The target is a bacterial rhodanese-like domain-containing protein.

Target sequence: MQTLTAEQLRRVIEGPQRVPVINVLDQDSYEQKHIPESVSVPLSEPNFVDQVDEQVSNCTDPVVVYCASSSCDASERAAEKLERAGFTGVRDFEAGVEGWAEAGYRLEGEGESRPN

Starting antibody Fv, numbered sequentially along each chain: VH: DVQLQESGPSLVKPSQTLSLTCSVTGDSVNSGRWSWIRKFPGNRLEYMGYVSRFGSEYYNPSLKSRISITRDTSKNQYYLDLNSVTTEDTATYYCANDRRGYWGQGTLVTVSA VL: DIVLTQSPATLSVTPGNSVSLSCRASQSVSINLHWYQQKSHESPRLLIKFASSLMSGIPSRFSGSGSGTDFTLSINSVETEDFGMYFCQQSHLGRYTFGGGTKLEIK

Predicted complex (target, then binder):
């Protein structure tokens, strides 16, 4: 399983090719705060693999999964599930929402406000 | 080029099963997600369901007890079966790989006694 | 169920002018919102997927924006071939619903 750093993920998001960035937490957590340009596909959804497949053209396409923090294993479990289904371009952003914020990057969501 | 063509009856009686076939050329029914979508009189669209490349199925909850979507890889076709139809099932039925923008021409099915 | 409300129901425009079509979701759908065009006697045509990703072969005068609950399809300099019905469709959390549509017609 491949992983990436916050700086690498920022380059992916800002790059010319759209790479799906998947928040695997519950929708409520996604709505509170999430990485900009990411989409909510909770790992708990019955058709999780189908919903991720909707985000790509081919199972070989790059896709990034993430969850709350480096202590959250949901994104690793999501990546393993996708790999078992035949996805070959999956990378896990292990640092999650927390690591993104610690790197100094902006979050979006209902719980996010303009700088104080 | 991917092409989809619906075939089946244009008239079905109430309480019967509506069965439609989608013939696919230019791609395999095993390599994509293949949907059925219908358009009612009055321009209302309804997503009915799909069969995925992984063999999983999705059905709209409003239809779940009545709908089945299956595929036959040897014929490169997939099918819609809708049980116990009523006049409210009168619609134009489309087969589609809607995420990739491929649609059949649509077939009008009228449910009438 | 997530309800998509499209407004206006009908939009009359003179070719050459620009328009914006609105789709509002009853709850957040993130960017899982797609736009379709359907002309009389034709199948639906996917214009934009994931709020803003223009499909190959669709003219650049079409664009999409928004996230969450409020989405806009914009058409710069409407051409005569653009008249017809426009539908938004959401695919959030493995659920699939269409809006009621906006009819774009010649003024």
């Amino acid at each position: 399983m491949q992983t990436l750093t916050a700086e690498q993920l920022r380059r992916v998001i800002e790059g010319p090719q759209r790479v799906p960035v998947i928040n695997v937490l519950d929708q409520d957590s996604y709505e509170q705060k999430h990485i900009p340009e990411s989409v909510s596909v909770p790992l708990s959804e019955p058709n999780f693999v189908d919903q991720v497949d909707e985000q790509v053209s081919n199972c070989t396409d790059p896709v990034v999964v993430y969850c709350a923090s480096s202590s959250c294993d949901a994104s690793e479990r999501a990546a393993e599930k996708l790999e078992r289904a035949g996805f070959t371009g999956v990378r896990d952003f292990e640092a999650g929402v927390e690591g993104w914020a610690e790197a100094g990057y902006r979050l979006e969501g209902e719980g996010e406000s303009r700088p104080n | 080029d991917v092409q989809l063509q619906e075939s089946g009856p244009s008239l079905v009686k109430p309480s019967q099963t509506l069965s439609l076939t989608c013939s696919v050329t230019g791609d395999s029914v095993n390599s994509g997600r293949w949907s059925w979508i219908r358009k009612f009189p009055g321009n209302r669209l309804e997503y009915m369901g799909y069969v995925s490349r992984f063999g999983s199925e999705y059905y709209n909850p409003s239809l779940k007890s009545r709908i089945s979507i299956t595929r036959d890889t040897s014929k490169n076709q997939y099918y819609l079966d809708l049980n116990s139809v009523t006049t409210e099932d009168t619609a134009t039925y489309y087969c589609a790989n809607d995420r990739r923008g491929y649609w059949g021409q649509g077939t009008l099915v009228t449910v009438s006694a | 169920d997530i309800v998509l409300t499209q407004s206006p129901a009908t939009l009359s425009v003179t070719p050459g002018n620009s328009v914006s079509l609105s789709c509002r979701a009853s709850q957040s759908v993130s960017i899982n919102l797609h736009w379709y065009q359907q002309k009389s006697h034709e199948s639906p045509r996917l214009l934009i997927k994931f709020a803003s990703s223009l499909m190959s072969g669709i003219p650049s005068r079409f664009s999409g924006s928004g996230s969450g609950t409020d989405f806009t399809l914009s058409i710069n300099s409407v051409e005569t071939e653009d008249f017809g019905m426009y539908f938004c469709q959401q695919s959030h959390l493995g659920r699939y619903t269409f809006g009621g549509g906006t009819k774009l017609e010649i003024k």

Nothing here was measured: all structures and outcomes are computed predictions.

## Round 1: Heavy-chain 56

Problem: What is your verdict on heavy-chain S56D, in CDR-H2: a help, a hindrance, or neither for binding?

Solution: A predicted hindrance. Serine hydrogen-bonds to target D50, whereas aspartate sets a negative charge beside that acid and probably repels it. The starting sequence remains the working design.

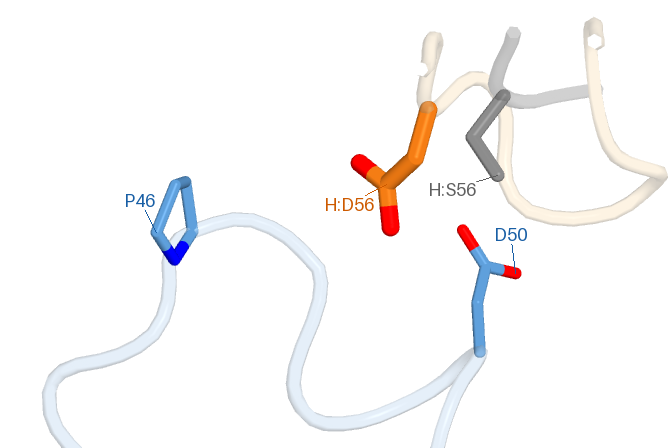
Heavy-chain S56D near target P46 and D50, with the old side chain gray, the new one orange and target residues blue. Here and below, any dashes link polar atoms that lie close in one sampled model; only those that persist from model to model count as bonds in the text.

## Round 2: Heavy-chain 54

Problem: By your best estimate, does heavy-chain F54K, in CDR-H2, strengthen, weaken or preserve binding?

Solution: Weakens it greatly, by this estimate. Phenylalanine lies against target V49, D53, C59, A85 and F87, a mostly nonpolar patch that probably suits its ring. With lysine, the complex cannot be placed reliably, and the substitution is dropped.

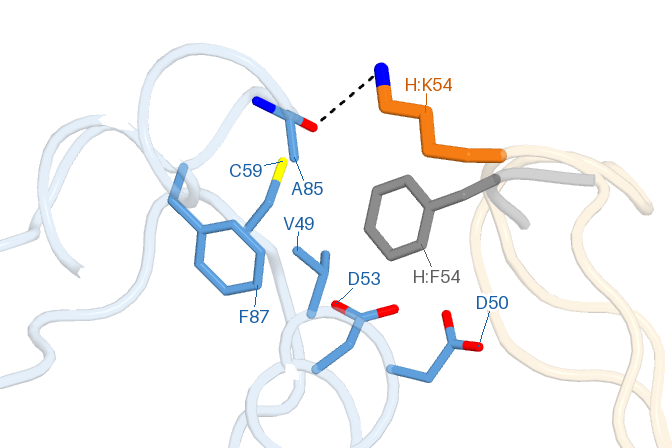
Heavy-chain F54K with target V49, D50, D53, C59, A85 and F87.

## Round 3: Heavy-chain 33 and 56

Problem: Briefly, heavy-chain R33N (CDR-H1) with S56A, and binding?

Solution: A large predicted impairment. Asparagine gives up arginine's salt bridge to target E54, alanine cannot hydrogen-bond to target D50, and heavy-chain Y50 also lets go of D50. Either substitution could be responsible, and neither stays.

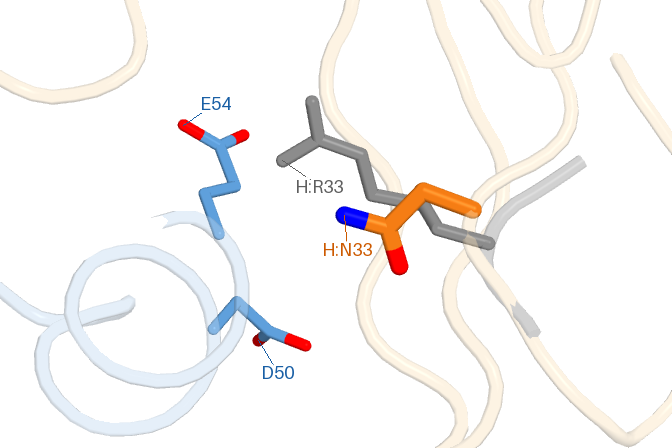
Heavy-chain R33N with target D50 and E54.

## Round 4: Heavy-chain 52 and 99

Problem: Are heavy-chain S52Q (CDR-H2) and R99S (CDR-H3) a help, a hindrance, or neither?

Solution: A major hindrance in the prediction, so both are discarded. S52 hydrogen-bonds to target D50, and R99 rests against target E54. Glutamine may be too long, or arginine's reach and charge may be missed, but the new complex is too uncertain to tell.

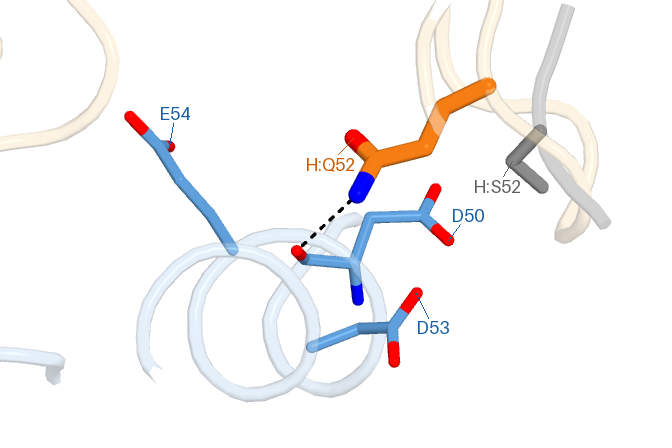
Heavy-chain S52Q with target D50, D53 and E54.

## Round 5: Heavy-chain 54 and light-chain 96

Problem: Would you expect heavy-chain F54H with light-chain Y96L (CDR-L3) to strengthen, weaken or preserve binding?

Solution: They are expected to weaken it sharply. Histidine offers the nonpolar patch a smaller, more polar ring, and leucine cannot make tyrosine's hydrogen bond to target E54. No dependable arrangement emerges, and the pair is set aside with the blame unassigned.

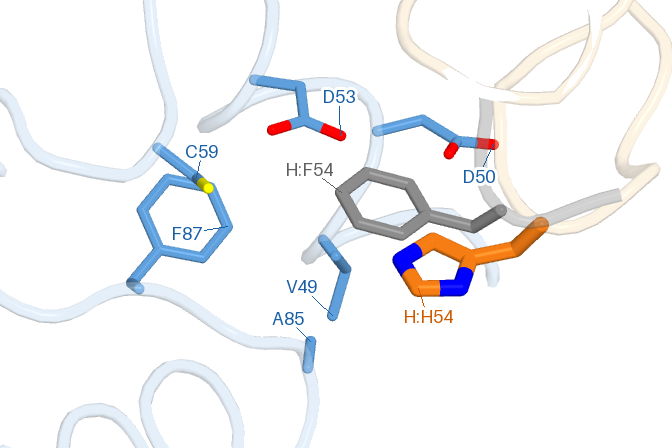
Heavy-chain F54H with target V49, D50, D53, C59, A85 and F87.

## Round 6: Heavy-chain 56

Problem: In brief, what does heavy-chain S56Y do to binding?

Solution: Essentially nothing, as modelled. Tyrosine trades the hydrogen bond to target D50 for packing against target P46 and N47, which may compensate. Serine stays.

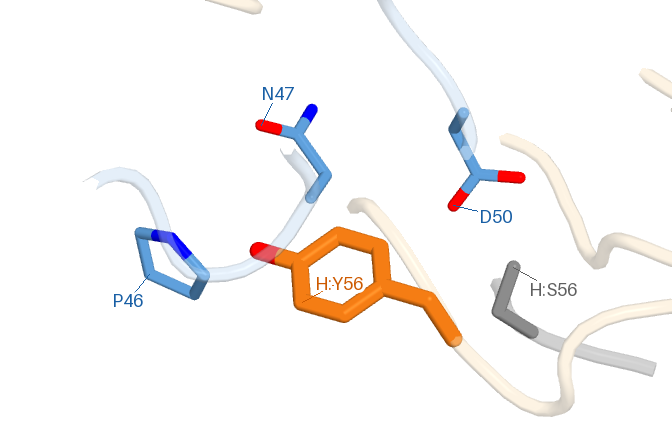
Heavy-chain S56Y with target P46, N47 and D50.

## Round 7: Position 50 in both chains

Problem: What is your verdict on heavy-chain Y50L (CDR-H2) with light-chain F50D (CDR-L2)?

Solution: A predicted hindrance, so neither is kept. Leucine loses tyrosine's hold on target D50. Aspartate gains a salt bridge to target R18 but gives up the ring's packing on target Q55, and light-chain N32 loses its hydrogen bond to Q55. The new charge pair apparently cannot cover these losses.

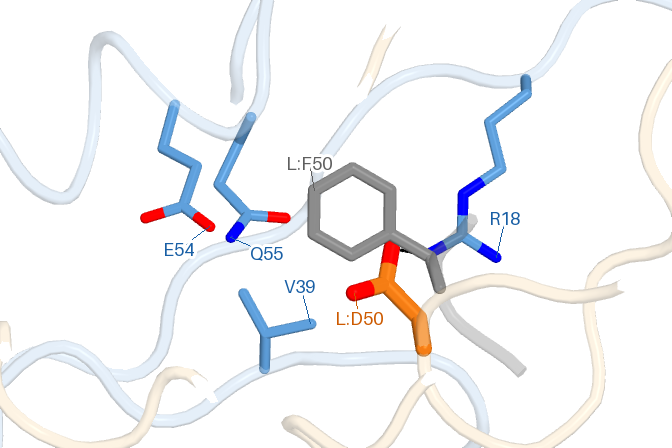
Light-chain F50D with target R18, V39, E54 and Q55.

## Round 8: Heavy-chain 50

Problem: Does heavy-chain Y50F strengthen, weaken or preserve binding?

Solution: Preserves it, by this estimate, and the working design stands. Without the hydroxyl, both the hydrogen bond and the packing with target D50 disappear. They therefore seem dispensable, which points to light-chain F50D as the likelier cause in round 7.

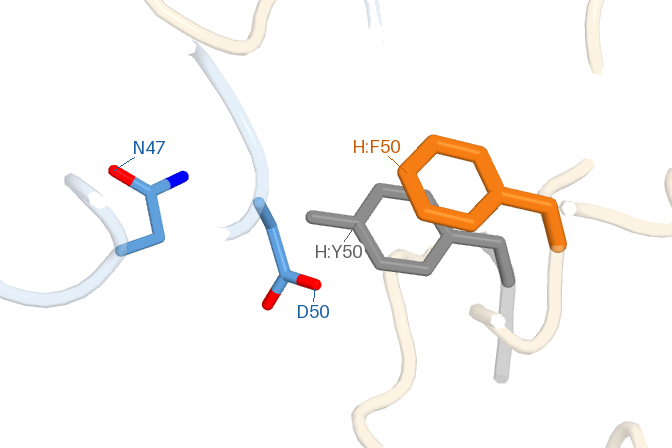
Heavy-chain Y50F with target N47 and D50.

## Round 9: Light-chain 96

Problem: Briefly, light-chain Y96P and binding?

Solution: Improves it in the prediction, and P96 enters the working design. Tyrosine's contacts with target E54 vanish, and proline makes no lasting contact itself. However, light-chain S28 gains a hydrogen bond to target E31, light-chain S30 to the backbone of target S40, and the light-chain L93 backbone to target N47. Proline may reshape CDR-L3 and let the light chain settle differently.

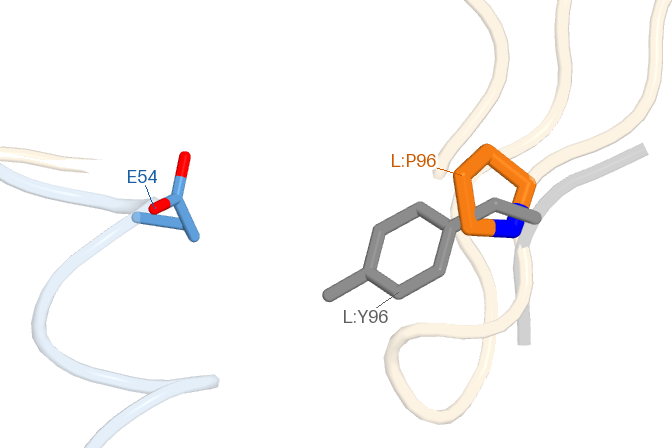
Light-chain Y96P with target E54.

## Round 10: Heavy-chain 56 and light-chain 28

Problem: Do heavy-chain S56N and light-chain S28R (CDR-L1) help, hinder, or do neither?

Solution: They are predicted to help, and both are carried forward. Uncharged asparagine keeps the hydrogen bond to target D50. Arginine replaces serine's hydrogen bond to target E31 with packing and reaches target E110 for a salt bridge. Both suit an acidic surface, but their shares of the gain are unknown.

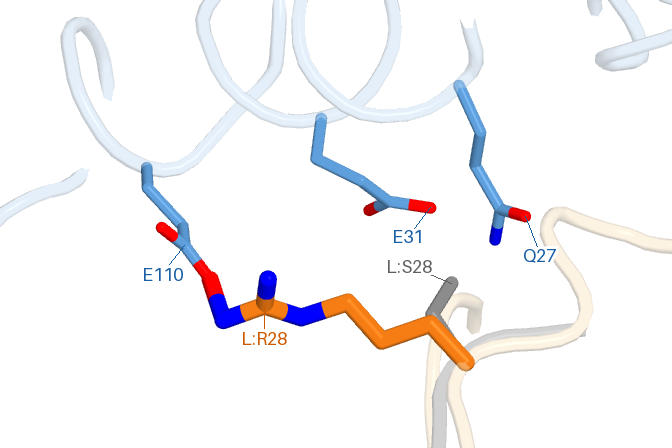
Light-chain S28R with target Q27, E31 and E110.

## Round 11: Heavy-chain 54 and light-chain 31

Problem: What is your best estimate for heavy-chain F54S with light-chain I31F (CDR-L1)?

Solution: Much weaker predicted binding, so both are dropped. Serine hydrogen-bonds to target D50 but abandons the packing on target V49 and D53. Light-chain F31 keeps isoleucine's contact with target V39 and adds target E37. Given round 2, the missing heavy-chain ring is the likelier cause.

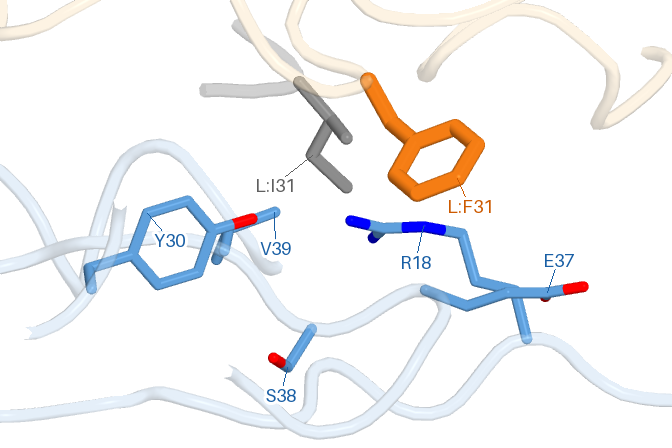
Light-chain I31F with target R18, Y30, E37, S38 and V39.

## Round 12: Light-chain 29 and 32

Problem: In short, how do light-chain V29I and N32R, both in CDR-L1, affect binding?

Solution: They impair it severely, as modelled, and neither stays. Position 29 only grazes target Q27 either way. Asparagine's contacts are faint here, while arginine hydrogen-bonds to the backbone of target S40. Light-chain S30 loses its own bond to that backbone and its packing on target Y30, so the added bulk may displace the loop.

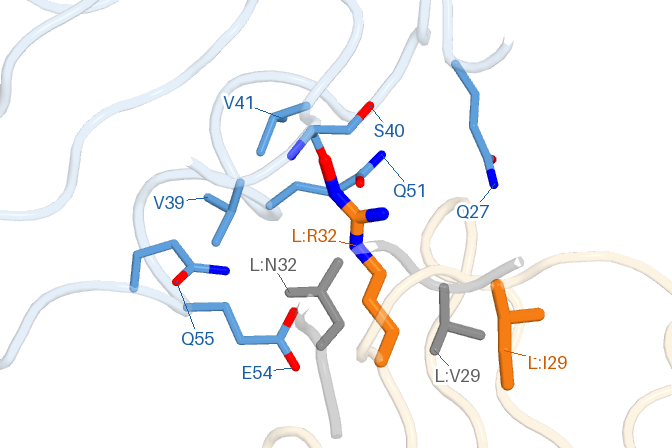
Light-chain N32R and V29I with target Q27, V39, S40, V41, Q51, E54 and Q55.

## Round 13: Heavy-chain 52 and light-chain 31

Problem: Are heavy-chain S52T and light-chain I31L a help, a hindrance, or neither?

Solution: A predicted help, and both join the working design. Threonine retains the hydrogen bond to target D50 and adds packing, plausibly through its methyl group. Leucine holds on to target V39 and also reaches target E37. Either or both may supply the gain.

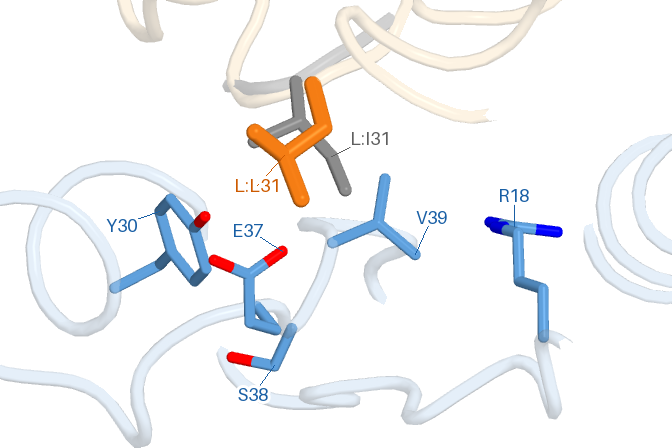
Light-chain I31L with target R18, Y30, E37, S38 and V39.

## Round 14: Light-chain 28 and 93

Problem: Do light-chain R28S and L93G (CDR-L3) strengthen, weaken or preserve binding?

Solution: Preserve it, by this estimate, and the working design is unchanged. Serine loses the salt bridge to target E110 but hydrogen-bonds to target E31. Glycine loses leucine's packing on target E45, and light-chain R95 loses its salt bridge there. The backbone hydrogen bonds from positions 28 and 93 to target Q27 and N47 survive, and may matter more than the side chains.

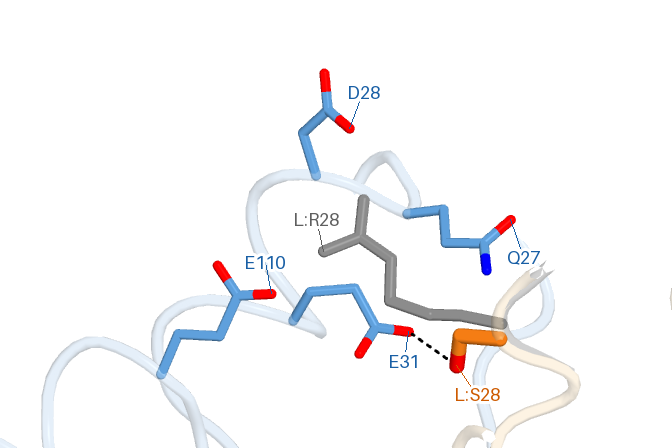
Light-chain R28S with target Q27, D28, E31 and E110.

## Round 15: Light-chain 31 and 50

Problem: Briefly, light-chain L31I with F50L, and binding?

Solution: A large predicted impairment, so the pair is discarded. Isoleucine keeps target V39 but loses target E37. Leucine at 50 scarcely reaches target R18 and Q55, where phenylalanine packs. As in round 7, the flat ring may be missed, though its effect is not isolated.

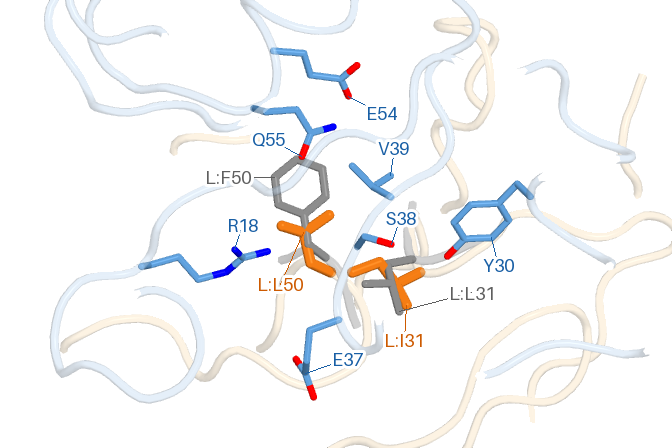
Light-chain L31I and F50L with target R18, Y30, E37, S38, V39, E54 and Q55.

## Round 16: Heavy-chain 99 and light-chain 91

Problem: What is your verdict on heavy-chain R99K with light-chain S91Y (CDR-L3)?

Solution: A major predicted hindrance, and neither is kept. Lysine loses arginine's salt bridge to target E54 and hydrogen-bonds instead to the backbone of target D53 and V56. Tyrosine presses against E54, which serine only brushes, while heavy-chain R100 loses its bond to the target S57 backbone. Lost charge pairing, crowding, or both could explain the result.

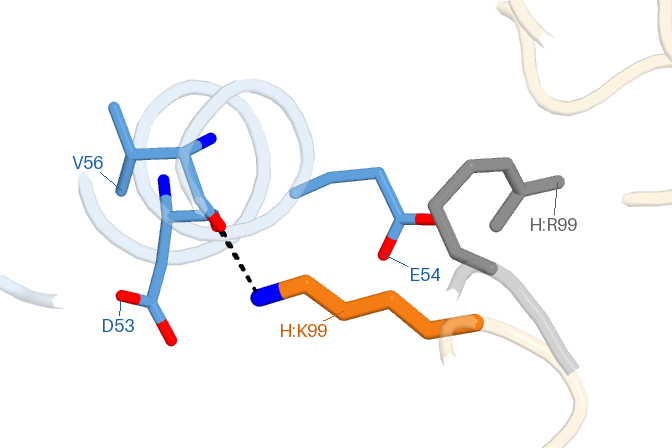
Heavy-chain R99K with target D53, E54 and V56.

## What this target wants

The best design comes from round 13 and carries heavy-chain S52T and S56N with light-chain S28R, I31L and Y96P. It is predicted to bind far better than the start, with a confidently modelled interface.

Final sequence: VH: DVQLQESGPSLVKPSQTLSLTCSVTGDSVNSGRWSWIRKFPGNRLEYMGYVTRFGNEYYNPSLKSRISITRDTSKNQYYLDLNSVTTEDTATYYCANDRRGYWGQGTLVTVSA VL: DIVLTQSPATLSVTPGNSVSLSCRASQRVSLNLHWYQQKSHESPRLLIKFASSLMSGIPSRFSGSGSGTDFTLSINSVETEDFGMYFCQQSHLGRPTFGGGTKLEIK

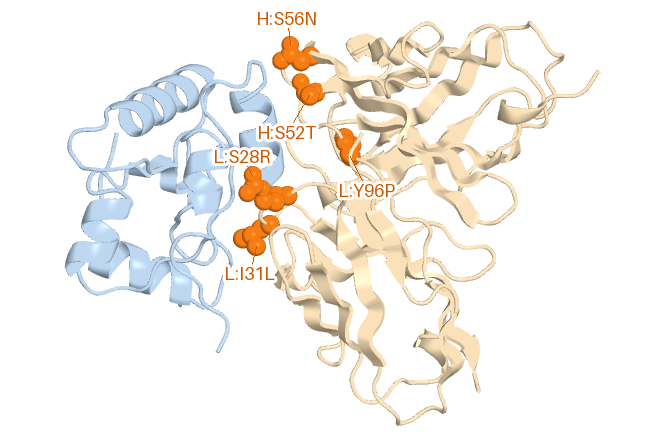
The final complex, with the target pale blue, the binder pale orange and side chains that differ from the start as orange spheres.

The predictions favor a heavy chain matched to the target's acidic helix: arginines at 33 and 99 for target E54, arginine at 53 for target D53, and compact, neutral hydrogen-bond donors at 52 and 56 for target D50. They favor phenylalanine at heavy-chain 54, against target V49 and A85.

In the light chain, they favor proline at 96 and, on evidence from paired substitutions, leucine at 31 beside target E37 and V39 and phenylalanine at 50 against target R18 and Q55. Light-chain 28 and 93 appear tolerant, and the hydroxyl of heavy-chain Y50 seems optional.

They argue against an acid beside target D50, polar replacements for heavy-chain F54 and, more tentatively, bulky side chains at light-chain 32 and 91.